The target is molybdenum cofactor guanylyltransferase from Chitinophagaceae.

Target sequence: MQNLLGVILCGGESKRMGTDKGLIQQDGKTWAQIVANKIPALGLPVVISINDRQVEDYGRIFSSDHLVVDNVDINGPLRGLLTVHQSFPQSDILLLACDLIDMDTDTIQNLISVAKADENYEFYVYENHGLAEPFCAIYTSKGLKSVYDKALQHGLTQNSFQSVLANGKTKRIVLNNPDPFRNYNTMPGHHKF

Starting binder: SMTAFEKNIDNLRTQLERHGLGDRFPTLLSEARRSSSGDPFQLWRALKREVFRAVREARRRRR

Modelled complex:
Amino acid sequence: MQNLLGVILCGGESKRMGTDKGLIQQDGKTWAQIVANKIPALGLPVVISINDRQVEDYGRIFSSDHLVVDNVDINGPLRGLLTVHQSFPQSDILLLACDLIDMDTDTIQNLISVAKADENYEFYVYENHGLAEPFCAIYTSKGLKSVYDKALQHGLTQNSFQSVLANGKTKRIVLNNPDPFRNYNTMPGHHKF
Amino acid sequence: SMTAFEKNIDNLRTQLERHGLGDRFPTLLSEARRSSSGDPFQLWRALKREVFRAVREARRRRR
Repeated sequence: MQNLLGVILCGGESKRMGTDKGLIQQDGKTWAQIVANKIPALGLPVVISINDRQVEDYGRIFSSDHLVVDNVDINGPLRGLLTVHQSFPQSDILLLACDLIDMDTDTIQNLISVAKADENYEFYVYENHGLAEPFCAIYTSKGLKSVYDKALQHGLTQNSFQSVLANGKTKRIVLNNPDPFRNYNTMPGHHKF
Repeated sequence: SMTAFEKNIDNLRTQLERHGLGDRFPTLLSEARRSSSGDPFQLWRALKREVFRAVREARRRRR
């Protein structure tokens, strides 16, 4: 792994649920802050990927030195990831969605260890019941360059995370405990089953 | 070396260069700075507007 950069994906959310998920407060911190704070614990630099509608709100939370704003020439769900790749083309990316507030450093560290042990892959993801988990995953600079060049040439022909992972050389790690990947669809602070 | 804010600005310079307009960047940046009063994201929005306007004008003239 070279120049591994932590990226908290907060942009691209257009669904209205009262607030932007990254801005939901829990115990005096936003969800974006909770997730972002997991990255320095791993000894990695971090940036926050946002869209241009989010700059005022996220500018109150994070220094502009950490905020990467989406490029308007790149549309679709990959916009934030490819914007960070364009900004830091020499970095491999550890991507975390801003709503993975239960994610733990052991799960992330295992992902990093797998990627360091076998560098022959473009992407490294957990897989739960045959489905990739794209929002706690490693996207190498080399893998992203291929995706980015195709997006510039043909528009967004690979326009989903799942299609990128299916079309690229992807290492899949079987997920034994899904709890770190818990996704909150409703009120903050609780997950109902 | 560059901060994420500096990268945001540099991404707009790269857009100009793709269209052969890289020499316009210092002027467009200076104009955007005057209109943004030092606010980082107001600067970025002002610069983005001017960069895309210049690119559209250049495309039209090629026709």

Every structure and change in binding described here is computed, not measured.

Is a binder with Phe5 to Leu and Phe52 to Trp worth ordering for a predicted gain over the starting baseline? No, predicted binding drops. Phe5, in the first helix, rests against target Ser64 and shares a backbone hydrogen bond with it, while Phe52, in the third, grazes target Val72. The variant has no reliable placement, so neither mutation can be singled out.

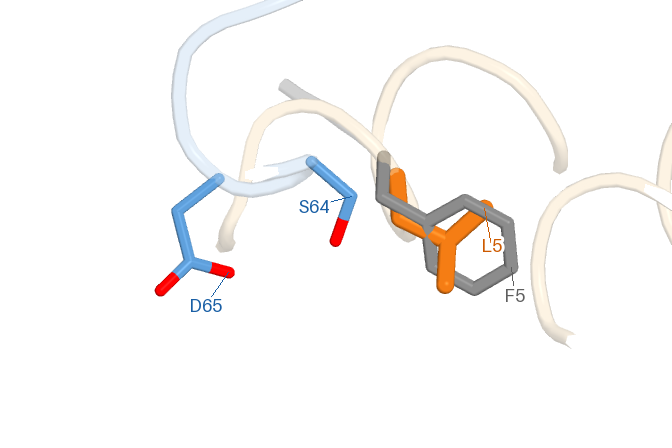
Phe5 to Leu near target Ser64 and Asp65, with the old side chain gray, the new one orange and target residues blue. These views use one predicted model apiece and draw its polar contacts as dashes; the text follows the consensus of the predictions, so the two can differ.

Does Trp44 to Phe with Lys48 to Phe at least match the baseline? No, it is predicted to fall short. In the third helix, Trp44 lies against target Asp52 and Val69, and Lys48 forms a salt bridge with that aspartate. The new pose is uncertain, but phenylalanine cannot supply the charge pairing.

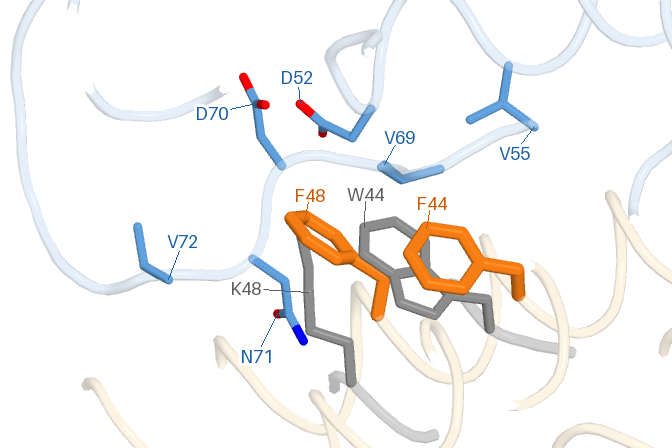
Trp44 to Phe and Lys48 to Phe near target Asp52 and Val69.

Should Ala4 to Thr with Asn11 to Tyr keep, gain or lose binding? It is expected to lose binding. Ala4 nestles against target His66 and Leu67, its backbone bonded to target Asp65, and Asn11 hydrogen-bonds to target Ser87. Either larger side chain might crowd its site, though no dependable pose shows this.

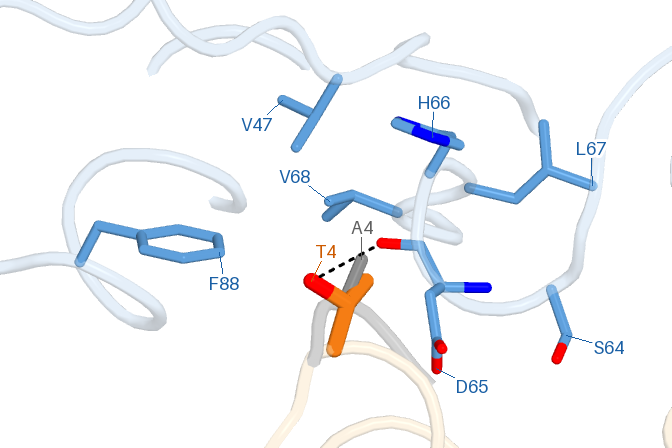
Ala4 to Thr near target Asp65, His66 and Leu67.

Do Asn11 to Gln and Arg45 to Asp make a better or a worse binder? A worse one, by prediction. Asn11 bonds to target Ser87, and Arg45 to the backbone of target Asp52. The variant's placement is unresolved, but an aspartate at 45 could repel that acidic neighbour.

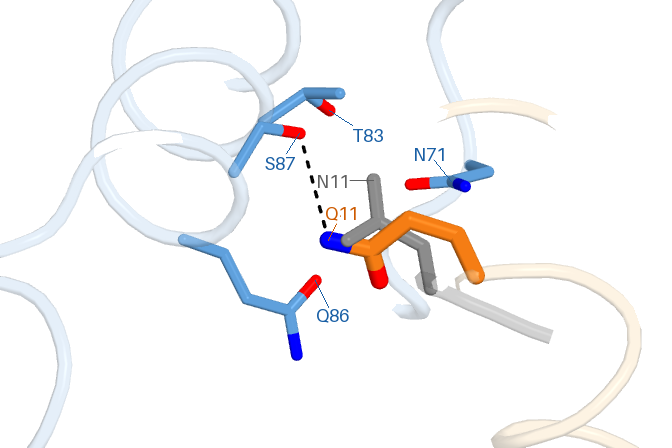
Asn11 to Gln near target Gln86 and Ser87.

Would ordering Thr3 to Ile with Lys48 to Glu buy stronger or weaker binding? Weaker, as modelled. Thr3, just before the first helix, touches target Asp65, and Lys48 pairs with target Asp52. No clear pose emerges, though turning that attraction into repulsion is a plausible cost.

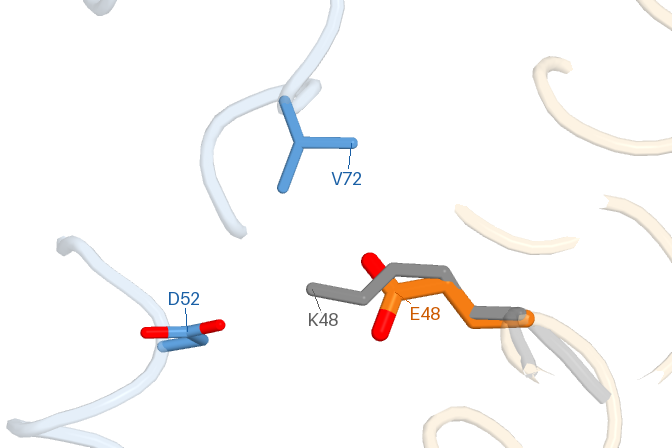
Lys48 to Glu, laid onto the baseline pose, near target Asp52 and Val72.

Does Lys7 to Leu clear the bar set by the baseline? No, its predicted binding is lower. Lys7 lies along target Ser87 and Phe88 and hydrogen-bonds to the serine's backbone. Leucine's side chain cannot make that bond, and its branching may fit poorly, although its position is uncertain.

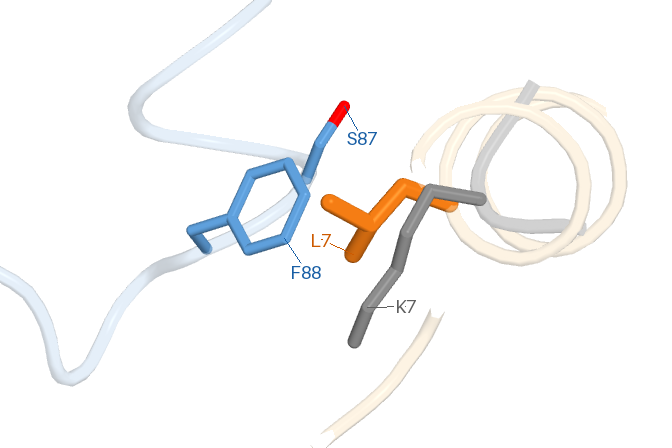
Lys7 to Leu, laid onto the baseline pose, near target Ser87 and Phe88.

What is expected of Lys7 to Ala with Phe41 to Leu? A likely gain in binding, so both enter the baseline. Ala7 still touches target Ser87 without lysine's hydrogen bond, which suggests that bond is dispensable. Leu41, in the third helix, keeps phenylalanine's contact with target Val55 and adds target Ser64, while Ala4 reaches target Val68. Smaller side chains may let the binder settle closer.

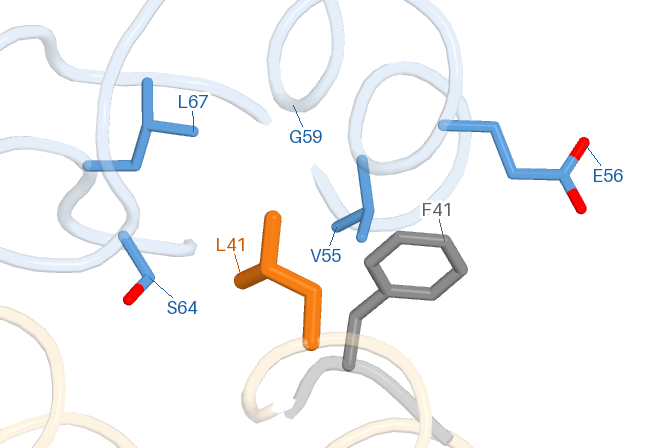
Phe41 to Leu near target Val55 and Ser64.

Do Ala7 to Lys, Arg24 to Glu and Phe52 to Lys improve or worsen the binder? They worsen predicted binding. Lys7 recovers its bond to target Ser87 and contact with target Phe88, but binder position 52 lets go of target Val72. Ala4 and Asn8 also lose packing on target Val68 and Val69, respectively. Position 24, in the second helix, has no lasting contact either way. The lost packing may outweigh the recovered bond.

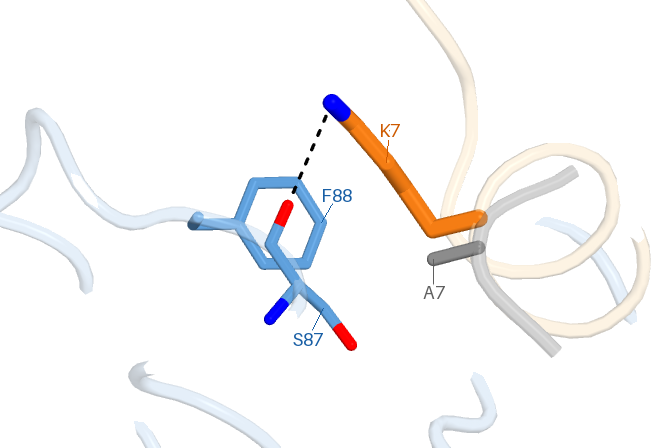
Ala7 to Lys near target Ser87 and Phe88.

Is the variant with Met2 to Phe, Asn8 to Met and Trp44 to Tyr one to order? No, predicted binding drops sharply. Met2 only brushes target Ser87 and Phe88, whereas Trp44 covers target Asp52 and Val69, and Asn8 hydrogen-bonds to the backbone of target Leu67 and Val69. Methionine lacks the amide for those bonds, a possible cause, but the pose is unreliable.

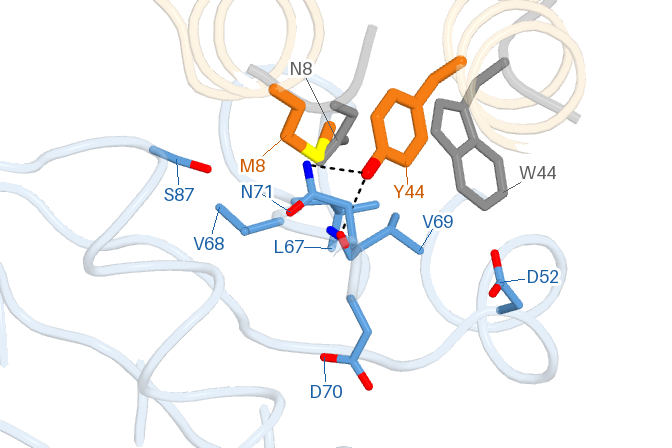
Asn8 to Met and Trp44 to Tyr near target Asp52, Leu67 and Val69.

Is Gln15 to Lys at least as good as the baseline? Yes, it surpasses it in the prediction and is kept. Gln15, in the first helix, merely touches target Asp73. Lysine adds a salt bridge to that loop residue and packs against target Val72. Its positive tip and long hydrocarbon stem probably suit this pairing of acidic and nonpolar neighbours.

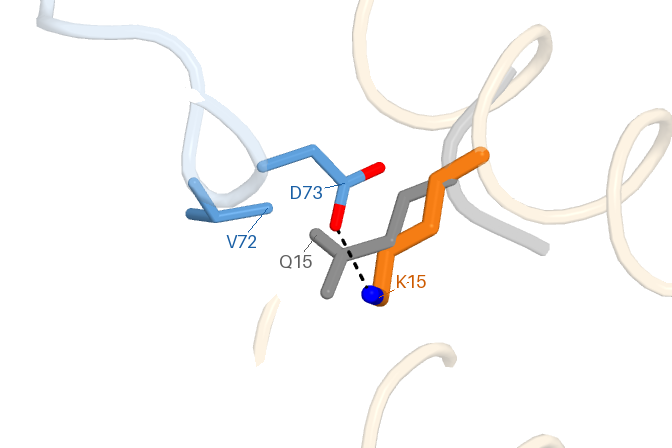
Gln15 to Lys near target Val72 and Asp73.

Is binding likely to hold, rise or fall with Asn8 to Val, Leu12 to Met and Arg18 to Lys? It is expected to fall steeply. Asn8 bonds to the target strand, Leu12 makes no lasting contact, and Arg18 forms a salt bridge with target Asp73. No trustworthy pose results. Lysine retains the charge at 18, so losing the Asn8 amide is again a suspect.

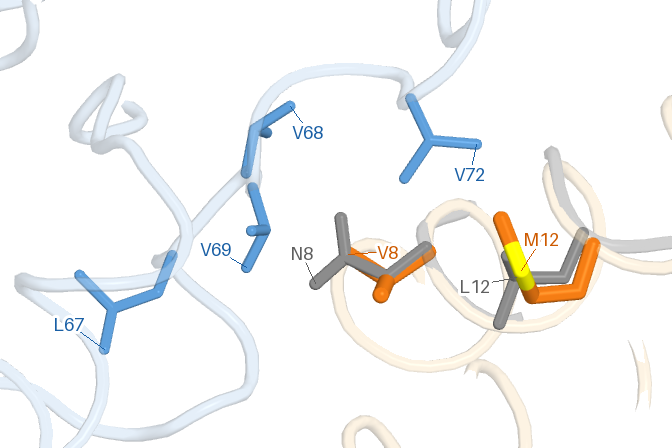
Asn8 to Val and Leu12 to Met, laid onto the baseline pose, near target Leu67, Val69 and Val72.

Is the binder better or worse with Phe5 to His and Ser37 to Gly? Better, as computed, and both mutations carry forward. His5 keeps the same backbone bond and packing with target Ser64, and loop position 37 has no steady target contact before or after. The contacts do not explain the gain.

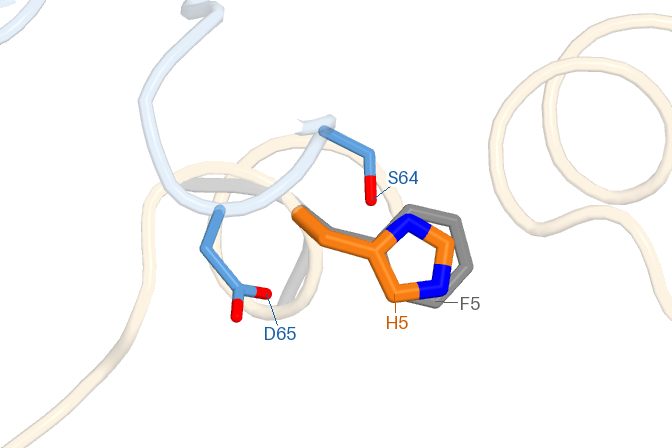
Phe5 to His near target Ser64 and Asp65.

Would an order for Ser1 to Met bring any change in binding? Predicted binding is about the same, so the baseline stays. Methionine reaches target Phe88 where serine has no steady partner, but a contact from a probably mobile chain end may be worth little.

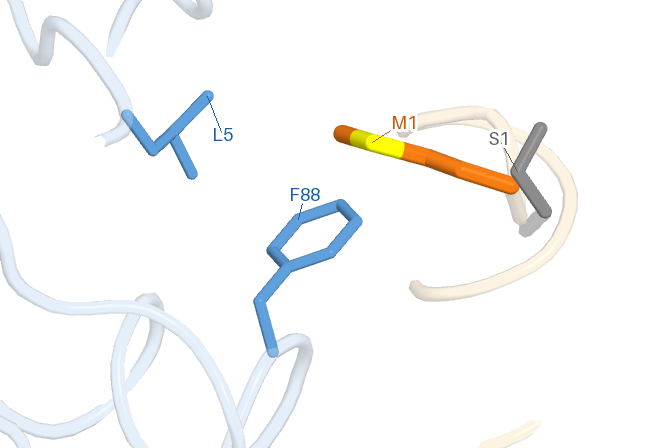
Ser1 to Met near target Leu5 and Phe88.

Does Ala4 to Ile with Pro40 to Val meet the baseline's standard? No, it is predicted to fall far short. Ala4 fits against target His66, Leu67 and Val68, and Pro40, in the third helix, touches target Ser64. The variant cannot be placed with confidence. Like threonine earlier, branched isoleucine may be too large for position 4.

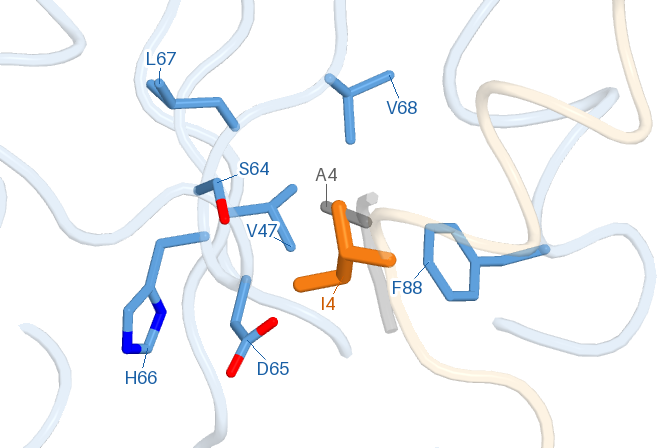
Ala4 to Ile near target His66, Leu67 and Val68.

Will Ala4 to Ser with His5 to Arg preserve, add or lose binding? A loss is expected. Ser4 bonds to the backbone of target Asp65 but gives up alanine's packing. Arg5 still touches target Ser64 and gains a salt bridge with target Asp65, yet loses the backbone bond to Ser64. Thr3 and Asn8 also lose packing, suggesting that the helix shifts.

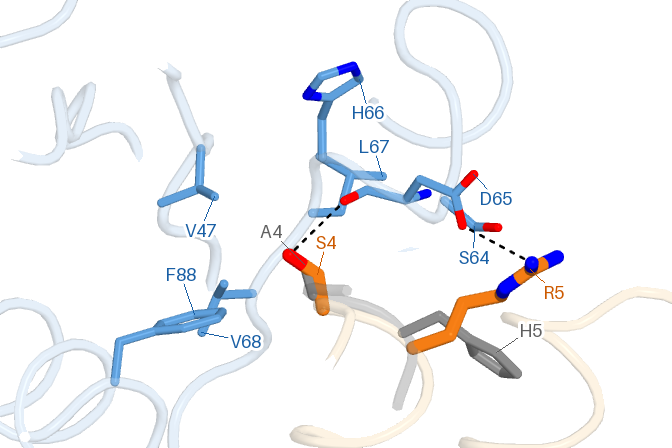
Ala4 to Ser and His5 to Arg near target Ser64, Asp65 and His66.

Does Ala4 to Ser alone make a better or a worse binder? A much worse one, in the prediction. Serine still touches target Asp65, His66 and Leu67, but its bond to the Asp65 backbone replaces the backbone-to-backbone link. His5 comes away from target Ser64, and Thr3 from target Asp65. Even a hydroxyl seems to disturb this snug site, and Arg5 may have partly compensated in the previous step.

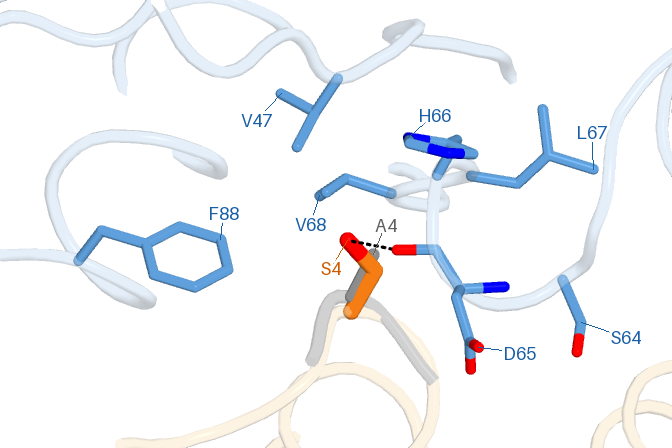
Ala4 to Ser near target Ser64, Asp65, His66 and Leu67.

Do Asp10 to Asn, Thr14 to Ile and Lys48 to Arg merit an order? Yes, predicted binding improves, and all three join the baseline. Position 10 remains without a steady partner, Ile14 newly packs against target Gln86, and Arg48 preserves the salt bridge with target Asp52. Arg18 gains target Leu152, His19 bonds to target Asp73, and Ala4 packs on target Asp65, although packing on target Val68 and Val72 slips. The first helix may now engage more fully at its far end, but no single mutation can take the credit.

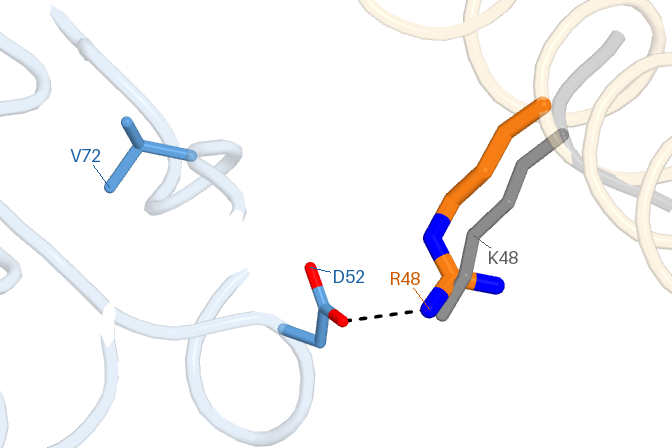
Lys48 to Arg near target Asp52 and Val72.

Does Leu41 to Phe with Arg48 to Lys measure up to the baseline? Yes, it roughly matches it in predicted binding, and the baseline stays. Phe41 retains target Val55 and Ser64 and adds target Leu67, while Lys48 still pairs with target Asp52. Unless their effects cancel, both positions tolerate either residue, hinting that the earlier gains owe more to the accompanying mutations.

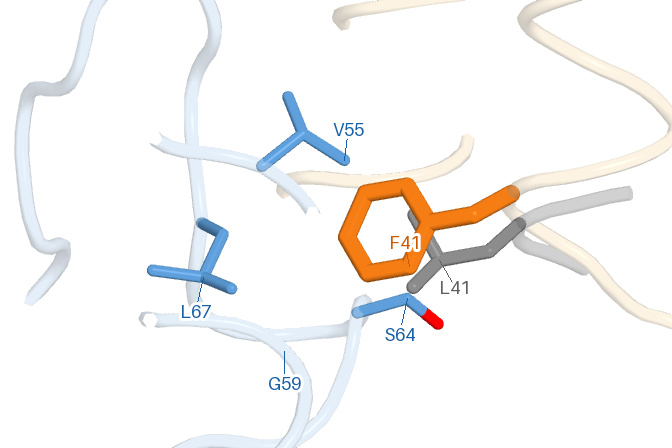
Leu41 to Phe near target Val55, Ser64 and Leu67.

The best design overall carries Phe5 to His, Lys7 to Ala, Asp10 to Asn, Thr14 to Ile, Gln15 to Lys, Ser37 to Gly, Phe41 to Leu and Lys48 to Arg. It is predicted to bind far better than the start, with a confidently modelled interface.

Final binder: SMTAHEANINNLRIKLERHGLGDRFPTLLSEARRSSGGDPLQLWRALRREVFRAVREARRRRR

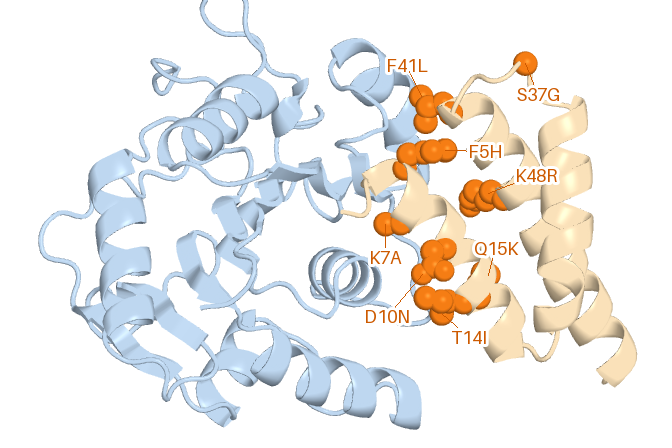
The final complex, with the target pale blue, the binder pale orange and side chains that differ from the start as orange spheres.

The predictions favor a first helix seated closely along target Ser64 to Val69, with alanine at binder position 4, a backbone bond from position 5, and Asn8 bonding to the strand's backbone. Toward target Gln86 to Phe88, the best design presents small Ala7, polar Asn11 and nonpolar Ile14. Target Asp73 is met by Lys15, Arg18 and His19, with the charge at 15 the clearest isolated gain. On the third helix, the predictions favor leucine or phenylalanine at 41 against target Val55, Trp44 over target Val69, and lysine or arginine at 48 for target Asp52.

They disfavor serine at 4 and leucine at 7. On the weaker evidence of combined mutations, they also argue against branched residues at 4, nonpolar replacements for Asn8, smaller rings at 44 and acidic residues facing target Asp52.